Side chain preferences of a nanobody designed against Arabidopsis At1g05835

The starting design was a nanobody (VHH) of 120 residues that sat against the uncharacterized Arabidopsis thaliana protein At1g05835 using all three complementarity-determining regions (CDRs) and part of its framework. All structures and binding effects described here were predicted, and none was measured.

Target sequence: AICEGKSSEPAVRQTQVKWREGKKFRVEVMNKCPMCPIINLRLKCQGFPQSLVDPTFLRVLSSSAGNCVVNDGLPLSPMQTLSFNYSNTHQFALRPLSWSFQCE

Starting binder sequence: QLQLVESGGGLVQPGGSLRLSCEASGFTFSSSYMAWYRQAPGKQRELVAFIYKSGRAFYADSVKGRFTISRDNAKNTVYLQMNSLRPEDTAIYYCAKRVPVGRGDAKTYWGKGTPVTVSS

Structure prediction before any mutation:
Amino acid sequence: AICEGKSSEPAVRQTQVKWREGKKFRVEVMNKCPMCPIINLRLKCQGFPQSLVDPTFLRVLSSSAGNCVVNDGLPLSPMQTLSFNYSNTHQFALRPLSWSFQCE
Amino acid sequence: QLQLVESGGGLVQPGGSLRLSCEASGFTFSSSYMAWYRQAPGKQRELVAFIYKSGRAFYADSVKGRFTISRDNAKNTVYLQMNSLRPEDTAIYYCAKRVPVGRGDAKTYWGKGTPVTVSS
């Protein structure tokens, strides 16, 4: 039914924004479902240290297992993007791991 | 102006109960989720429960079965009924709302907090 296809998988995009003072990455996490909020969104986040980000944006449950919670699992509205930055010498791989749509 | 005001905290013995309230203003309450967080001394603030606009509730594993979140849209109020309290539940409890800002960083609004102490 609503948002069951791969096209509705949440999107994670990173862009590098600074060169001279080290590297800064903007992470954008988007609910691609046009009709339903997404809840309990988790990312694969192998090696990501909690110190780089406010835990209310991305909470590291297990750095070694690569399990992070976006927005503490709170809803993101249809088509909403949650954005945050982190600074590091390299970019971490961040990809969707699990999620649920809260449709009617 | 978005405001969140918590109340109902206090000192209670283990096994006791408390009911927290959060009165909200400055946004459309009936179409929003509401959340309770807590922060114990020396620990990070953690999500306790949230309630979606439909009334469907979600809980952290540590409180599931003991705490109940509810809402009264007529009063713009969200509640947290805390039963079978344990010393580990000692914390400052915060009502919270994260406001989406398009493609910008979301902003989290916190209440002032209401302290809960569970001790003999």

Residues are numbered sequentially along each chain, without an antibody numbering scheme. The binder's Tyr33, Leu47, Phe50 and Tyr52 gathered around the target loop running from Asp72 to Pro75, and its Tyr37 hydrogen-bonded to target Asp72. In CDR3, Arg98 hydrogen-bonded to target Thr56 and Asn71, while the binder's Asp105 formed a salt bridge with target Arg26. Each trial mutated the incumbent, the best design up to that point.

In trial 1, the F58N and G104Q variant was predicted to bind the target worse. In CDR2, Phe58 had rested on target Ile39, while Gly104 in CDR3 had only grazed target Arg26 and Ser83. Losing a hydrophobic contact may have mattered, but the variant could not be placed reliably.

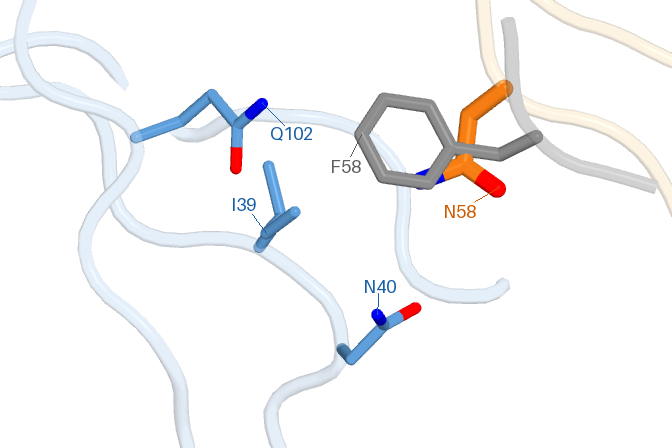
F58N near target Ile39, Asn40 and Gln102, with the old side chain in gray, the new one in orange and target residues in blue. Each close-up shows one of several predicted models, with close polar atoms joined by dashes; the description keeps to bonds found in a majority of the models.

Adding A35M, Y52M and G104Q in trial 2 made little difference to predicted binding, and the starting design stayed. In an altered pose, the binder's Met52 kept the contact with target Pro37 but exchanged Pro75 and Gln102 for Glu104. Neither Met35 in CDR1 nor Gln104 in CDR3 found a stable partner.

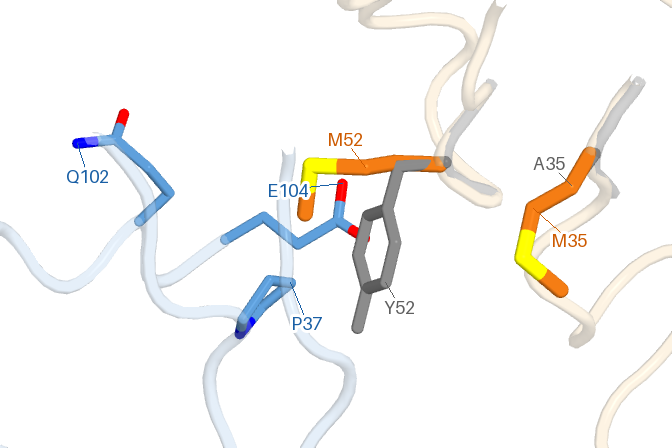
Y52M and A35M with target Pro37, Gln102 and Glu104, the old binder laid onto the new pose.

R56F and G104L, in trial 3, were expected to weaken binding. Arg56 in CDR2 had lain against target Gln102, so both mutations put hydrophobic groups beside polar target residues. Without a dependable pose, that mismatch remained a conjecture.

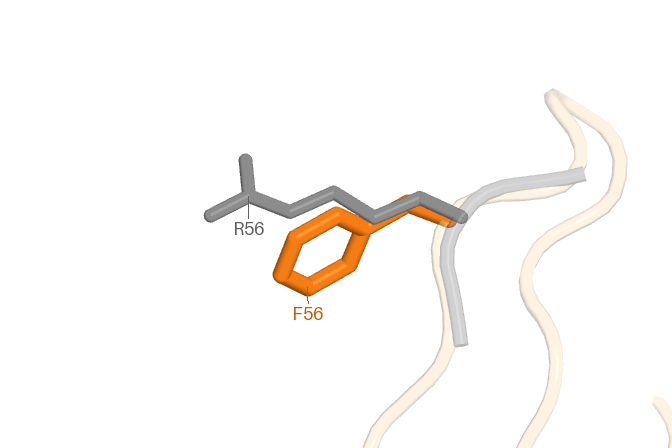
R56F with the old binder laid onto the new pose and no target residue within drawing range.

For F58S, G102Q and R103Q in trial 4, the takeaway was that predicted binding deteriorated. They removed the ring that met target Ile39, enlarged a glycine near target Thr81, and replaced an arginine whose backbone bonded to target Arg26. Any relief of that arginine's repulsion from target Arg13 seemed insufficient, although no trustworthy pose emerged.

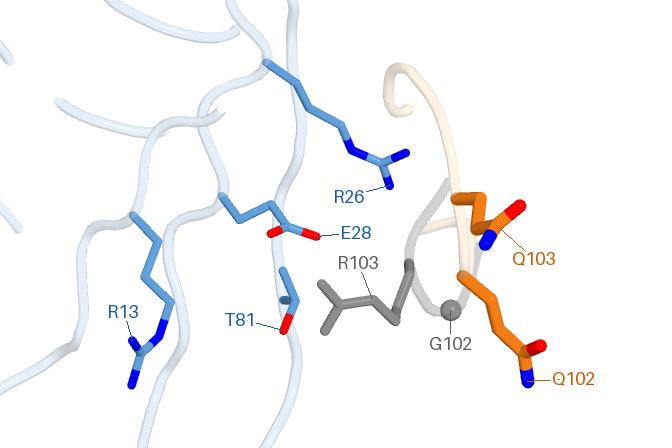
R103Q and G102Q with target Arg13, Arg26, Glu28 and Thr81.

The R56H and D105Q variant of trial 5 was modelled as binding worse. Neutral glutamine could not preserve the salt bridge to target Arg26, and histidine offered less reach toward target Gln102. The pose was uncertain, and neither mutation could be blamed alone.

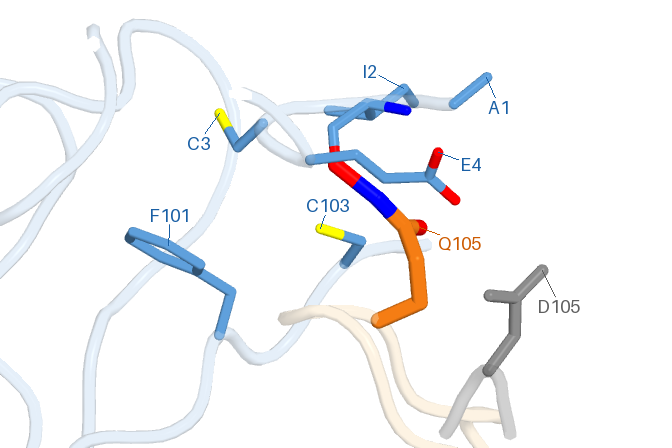
D105Q with target Ile2, Glu4, Phe101 and Cys103, the old binder laid onto the new pose.

Adding F58N, G104Q and D105S in trial 6 was predicted to make binding slightly tighter, and all three were carried forward. The binder's Asn58 and Ser105 made only glancing contacts, but its Gln104 hydrogen-bonded to target Arg26 and Glu28 and paired backbone to backbone with target Ser83. The binder's Arg98 gained a salt bridge to target Asp72 while losing some contact with target Thr56. Only D105S distinguished this variant from that of trial 1, suggesting that serine, despite forfeiting aspartate's salt bridge, let CDR3 settle along the target strand.

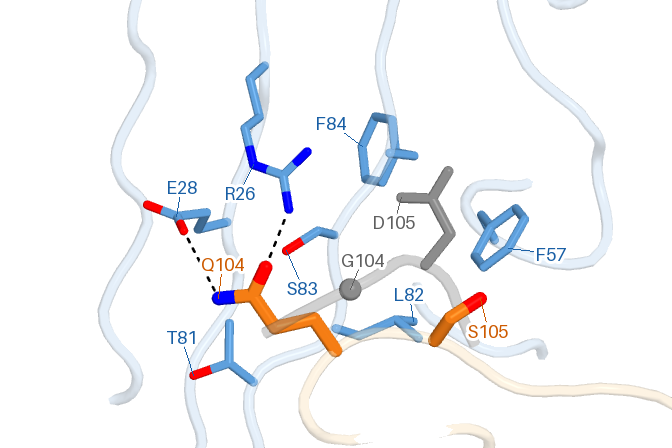
G104Q and D105S with target Arg26, Glu28, Phe57 and Thr81 to Phe84.

Y52F and Q104G, in trial 7, were expected to improve binding greatly, and the variant became the incumbent. The binder's Phe52 retained tyrosine's contacts with target Ile39, Pro75 and Gln102 and added Pro37 and Glu104. Its restored Gly104 kept the backbone bond to target Ser83, and its Arg103 gained one to target Arg26. A ring without a hydroxyl may have suited the proline-lined patch, and glycine may have eased the loop's fit, but their contributions were not separated.

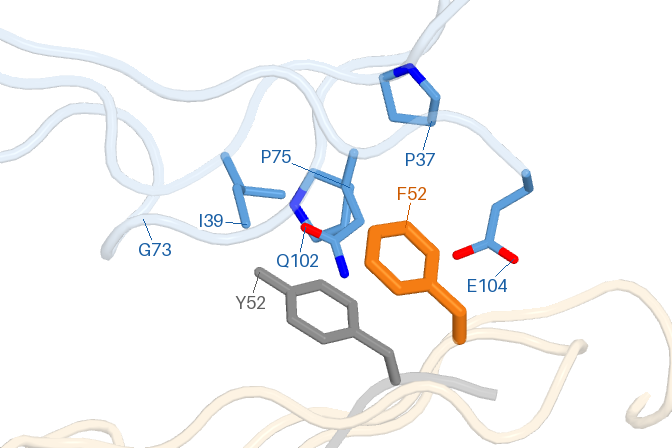
Y52F with target Pro37, Ile39, Pro75, Gln102 and Glu104.

The result for A35I, R98I and T108Q in trial 8 was a large deterioration in predicted binding. The binder's Ala35 and Thr108 had scarcely met the target, whereas its Arg98 had bonded to target Thr56, Asn71 and Asp72. Isoleucine's side chain cannot make those bonds, a plausible cause, though no reliable pose was available.

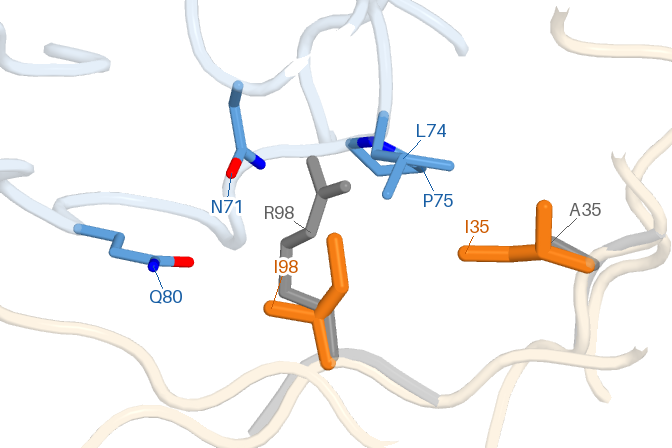
R98I and A35I with target Asn71, Leu74, Pro75 and Gln80, the old binder laid onto the new pose.

In trial 9, the Y33I and F52S variant was predicted to bind far worse. Tyr33 in CDR1 had covered target Leu74 and Pro75, but isoleucine reached only the proline. The binder's Ser52 merely brushed target Gln102, giving up phenylalanine's broad contact. Together the smaller side chains probably left too much nonpolar surface uncovered.

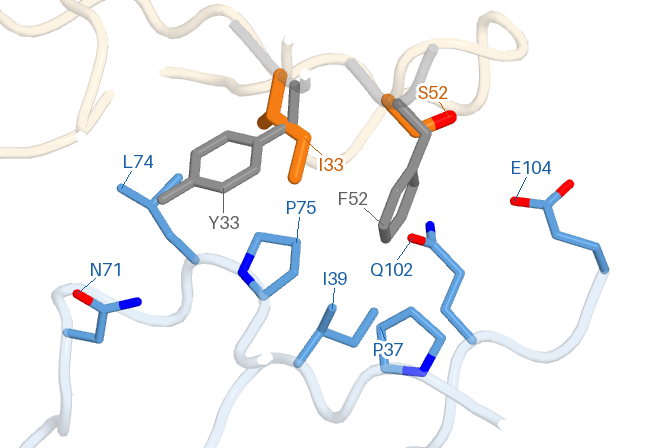
F52S and Y33I with target Pro37, Ile39, Leu74, Pro75 and Gln102.

Introducing Y33V, R98V and A106F in trial 10 made computed binding far weaker. The valines removed both the ring over target Leu74 and Pro75 and the arginine's hydrogen bonds, while phenylalanine added bulk near target Phe57 and Leu82. The variant found no convincing placement, leaving the cause unresolved.

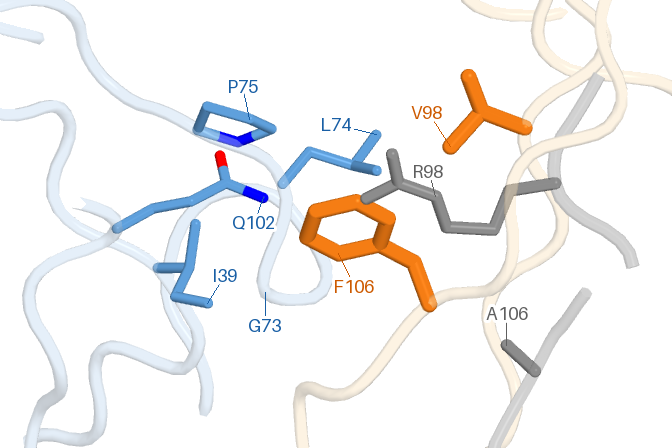
A106F and R98V with target Ile39, Leu74, Pro75 and Gln102, the old binder laid onto the new pose.

F52P, alone in trial 11, was expected to weaken binding. Proline kept the contact with target Gln102 but no longer packed against Pro37, Ile39, Pro75 or Glu104. A new hydrogen bond from the binder's Ser54 to the backbone of target Glu104 apparently could not replace the broad aromatic face.

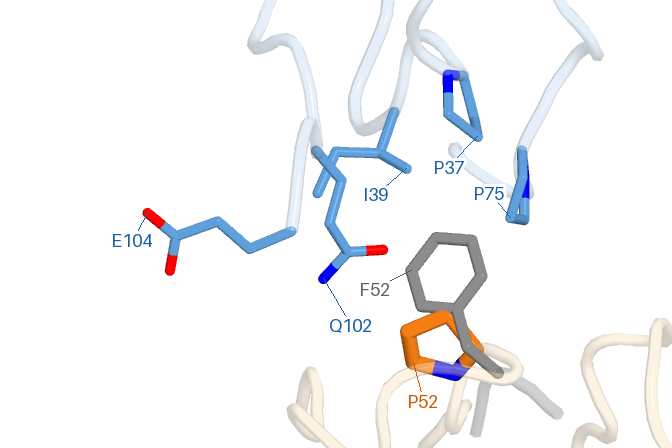
F52P with target Pro37, Ile39, Pro75, Gln102 and Glu104.

For S105Y in trial 12, the finding was that predicted binding improved slightly, and the mutation was kept. Serine had only skimmed target Phe57 and Ser83, whereas tyrosine lay across target Arg26, Ser83, Phe84 and Asn85 and hydrogen-bonded to the last. A large ring with a polar tip appeared to suit this strand surface. Elsewhere, the binder's Trp110 gained contact with target Thr56, and its Arg98 lost the salt bridge to target Asp72.

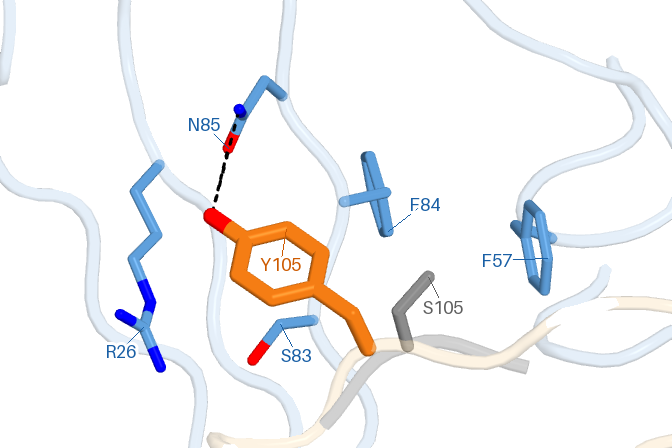
S105Y with target Arg26, Phe57, Ser83, Phe84 and Asn85.

The R98V and G104S variant of trial 13 was modelled as binding far worse. Valine could not reproduce arginine's hydrogen bonds to target Thr56 and Asn71, and serine may have constrained the backbone that paired with target Ser83. No dependable pose was obtained to test either idea.

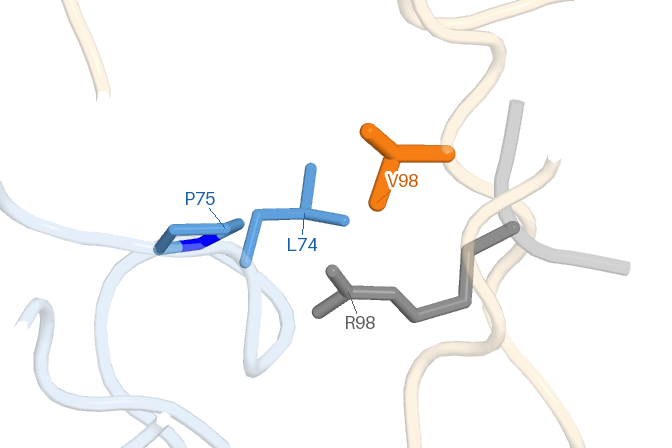
R98V with target Leu74 and Pro75, the old binder laid onto the new pose.

Adding R98F, G104S and Y105D in trial 14 was predicted to make binding much weaker. Besides altering the same two positions, this replaced the ring lying along target Ser83 to Asn85 with a short acidic side chain. The pose was again uncertain, and the loss could not be apportioned.

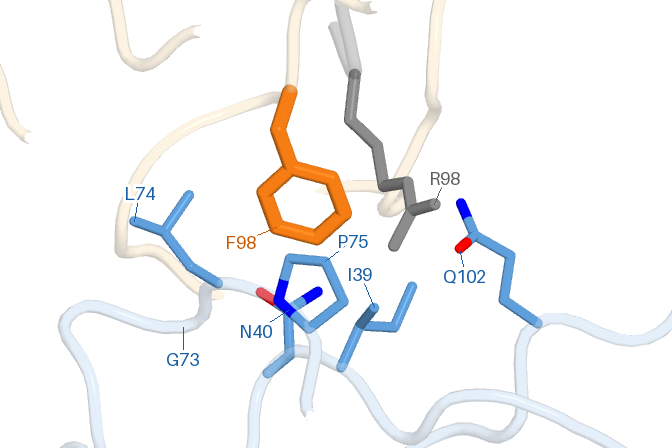
R98F with target Ile39, Asn40, Leu74 and Pro75, the old binder laid onto the new pose.

F52Y, G104Q and A106I, in trial 15, were expected to weaken binding. The binder's Tyr52 gained hydrogen bonds to target Gln102 but left Pro37, and its Ile106 met target Leu82 instead of Phe57. Backbone bonds from binder positions 103 and 104 to target Arg26 and Ser83, respectively, disappeared. The added polar contacts, including a restored salt bridge to target Asp72, seemingly did not compensate.

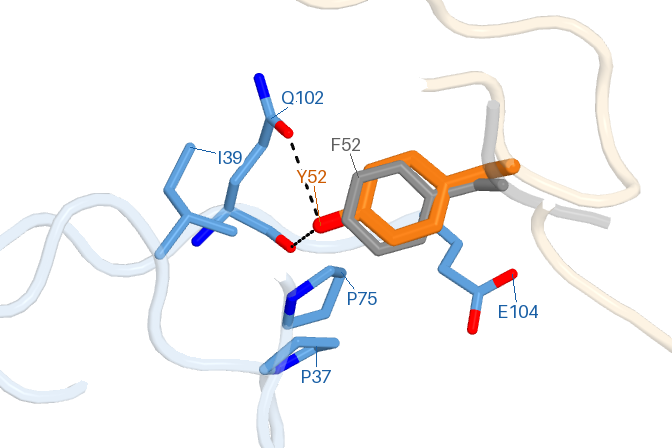
F52Y with target Pro37, Ile39, Pro75, Gln102 and Glu104.

The takeaway for F50M and G104W in trial 16 was that computed binding deteriorated sharply. Met50 in CDR2 held target Leu74 and Pro75 but lost Ile39. The binder's Trp104 kept the backbone bond to target Ser83 and reached Glu28 and Thr81, yet its neighbour Arg103 lost the backbone bond to target Arg26. Thinner hydrophobic packing, a displaced CDR3 or both may have been responsible.

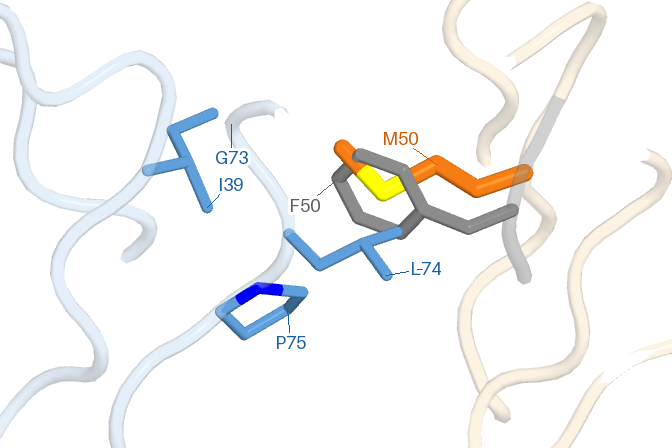
F50M with target Ile39, Gly73, Leu74 and Pro75.

In trial 17, the R98F variant was predicted to bind far worse. Arginine had hydrogen-bonded to the backbones of target Thr56 and Asn71, bridging two loops, and its replacement alone left no credible pose. Phenylalanine supplies bulk without side chain hydrogen bond donors, so those bonds were probably what the position required.

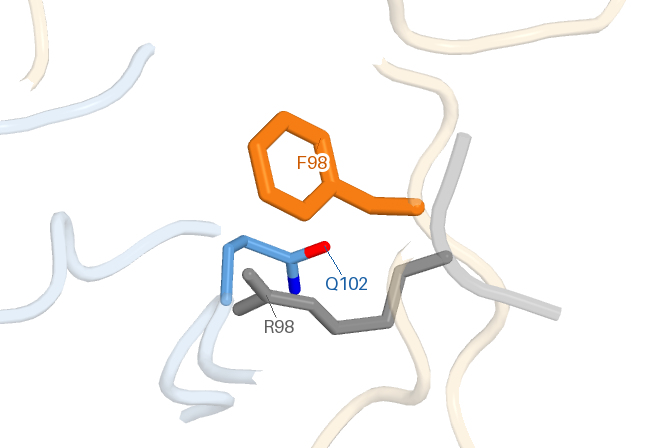
R98F with target Gln102, the old binder laid onto the new pose.

Introducing Y33N, R103P and G104S in trial 18 made predicted binding far weaker. Asparagine removed the ring over target Leu74 and Pro75, while proline, which is rigid and lacks an amide hydrogen, entered the segment whose backbone bonded to target Arg26 and Ser83. Either these or the loss of glycine could have mattered, but the variant could not be positioned with confidence.

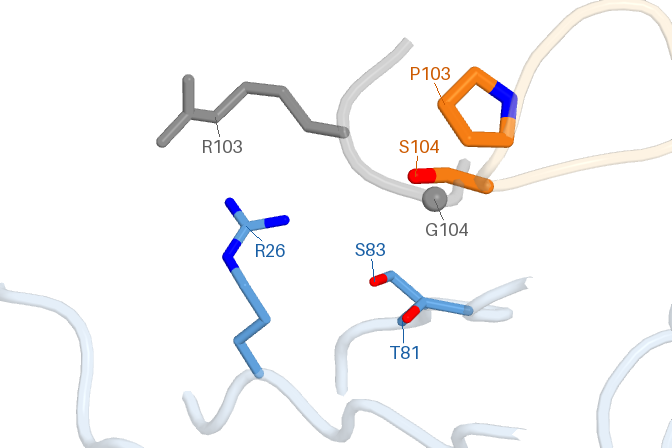
G104S and R103P with target Arg26, Thr81 and Ser83.

The best design overall was that of trial 12, which differed from the start by Y52F, F58N and D105Y. It was predicted to bind far better than the starting design, with a confidently modelled interface.

Final binder sequence: QLQLVESGGGLVQPGGSLRLSCEASGFTFSSSYMAWYRQAPGKQRELVAFIFKSGRANYADSVKGRFTISRDNAKNTVYLQMNSLRPEDTAIYYCAKRVPVGRGYAKTYWGKGTPVTVSS

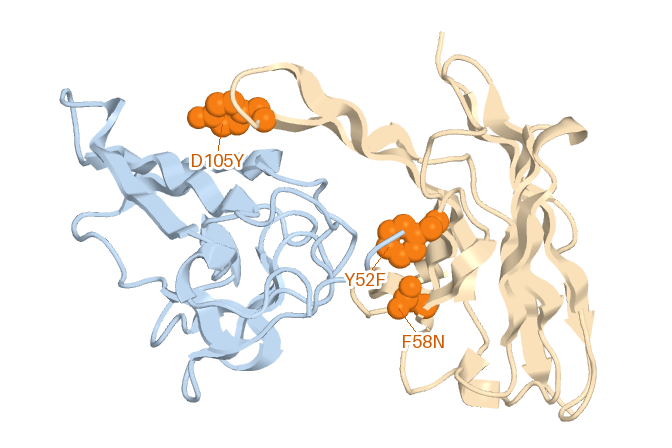
The whole final complex, with the target in pale blue, the binder in pale orange and the side chains that differ from the start as orange spheres.

The predictions favored an aromatic cluster of binder Tyr33, Phe50 and Phe52 over target Pro37, Ile39, Leu74 and Pro75, supported by framework contacts with target Asp72 and Arg59. Variants that removed rings from this cluster once Phe52 was present all fared worse, although only position 52 was tested alone. The clearest preference was for arginine at binder position 98, apparently for its hydrogen bonds to target Thr56 and Asn71, since its salt bridge to target Asp72 came and went without tracking the outcome.

Further along CDR3, the predictions favored backbone bonds from Arg103 and Gly104 to the target strands bearing Arg26 and Ser83, with a slight preference for tyrosine over serine at binder position 105. Glycine was the best supported choice at binder position 104, though glutamine was accommodated in one setting, and the binder's original Phe58 and Asp105 were dispensable. The changes to avoid, on these predictions, were hydrophobic replacements for the binder's Arg98, small residues in its aromatic cluster, and combinations that disturbed the backbone pairing of CDR3 with the target.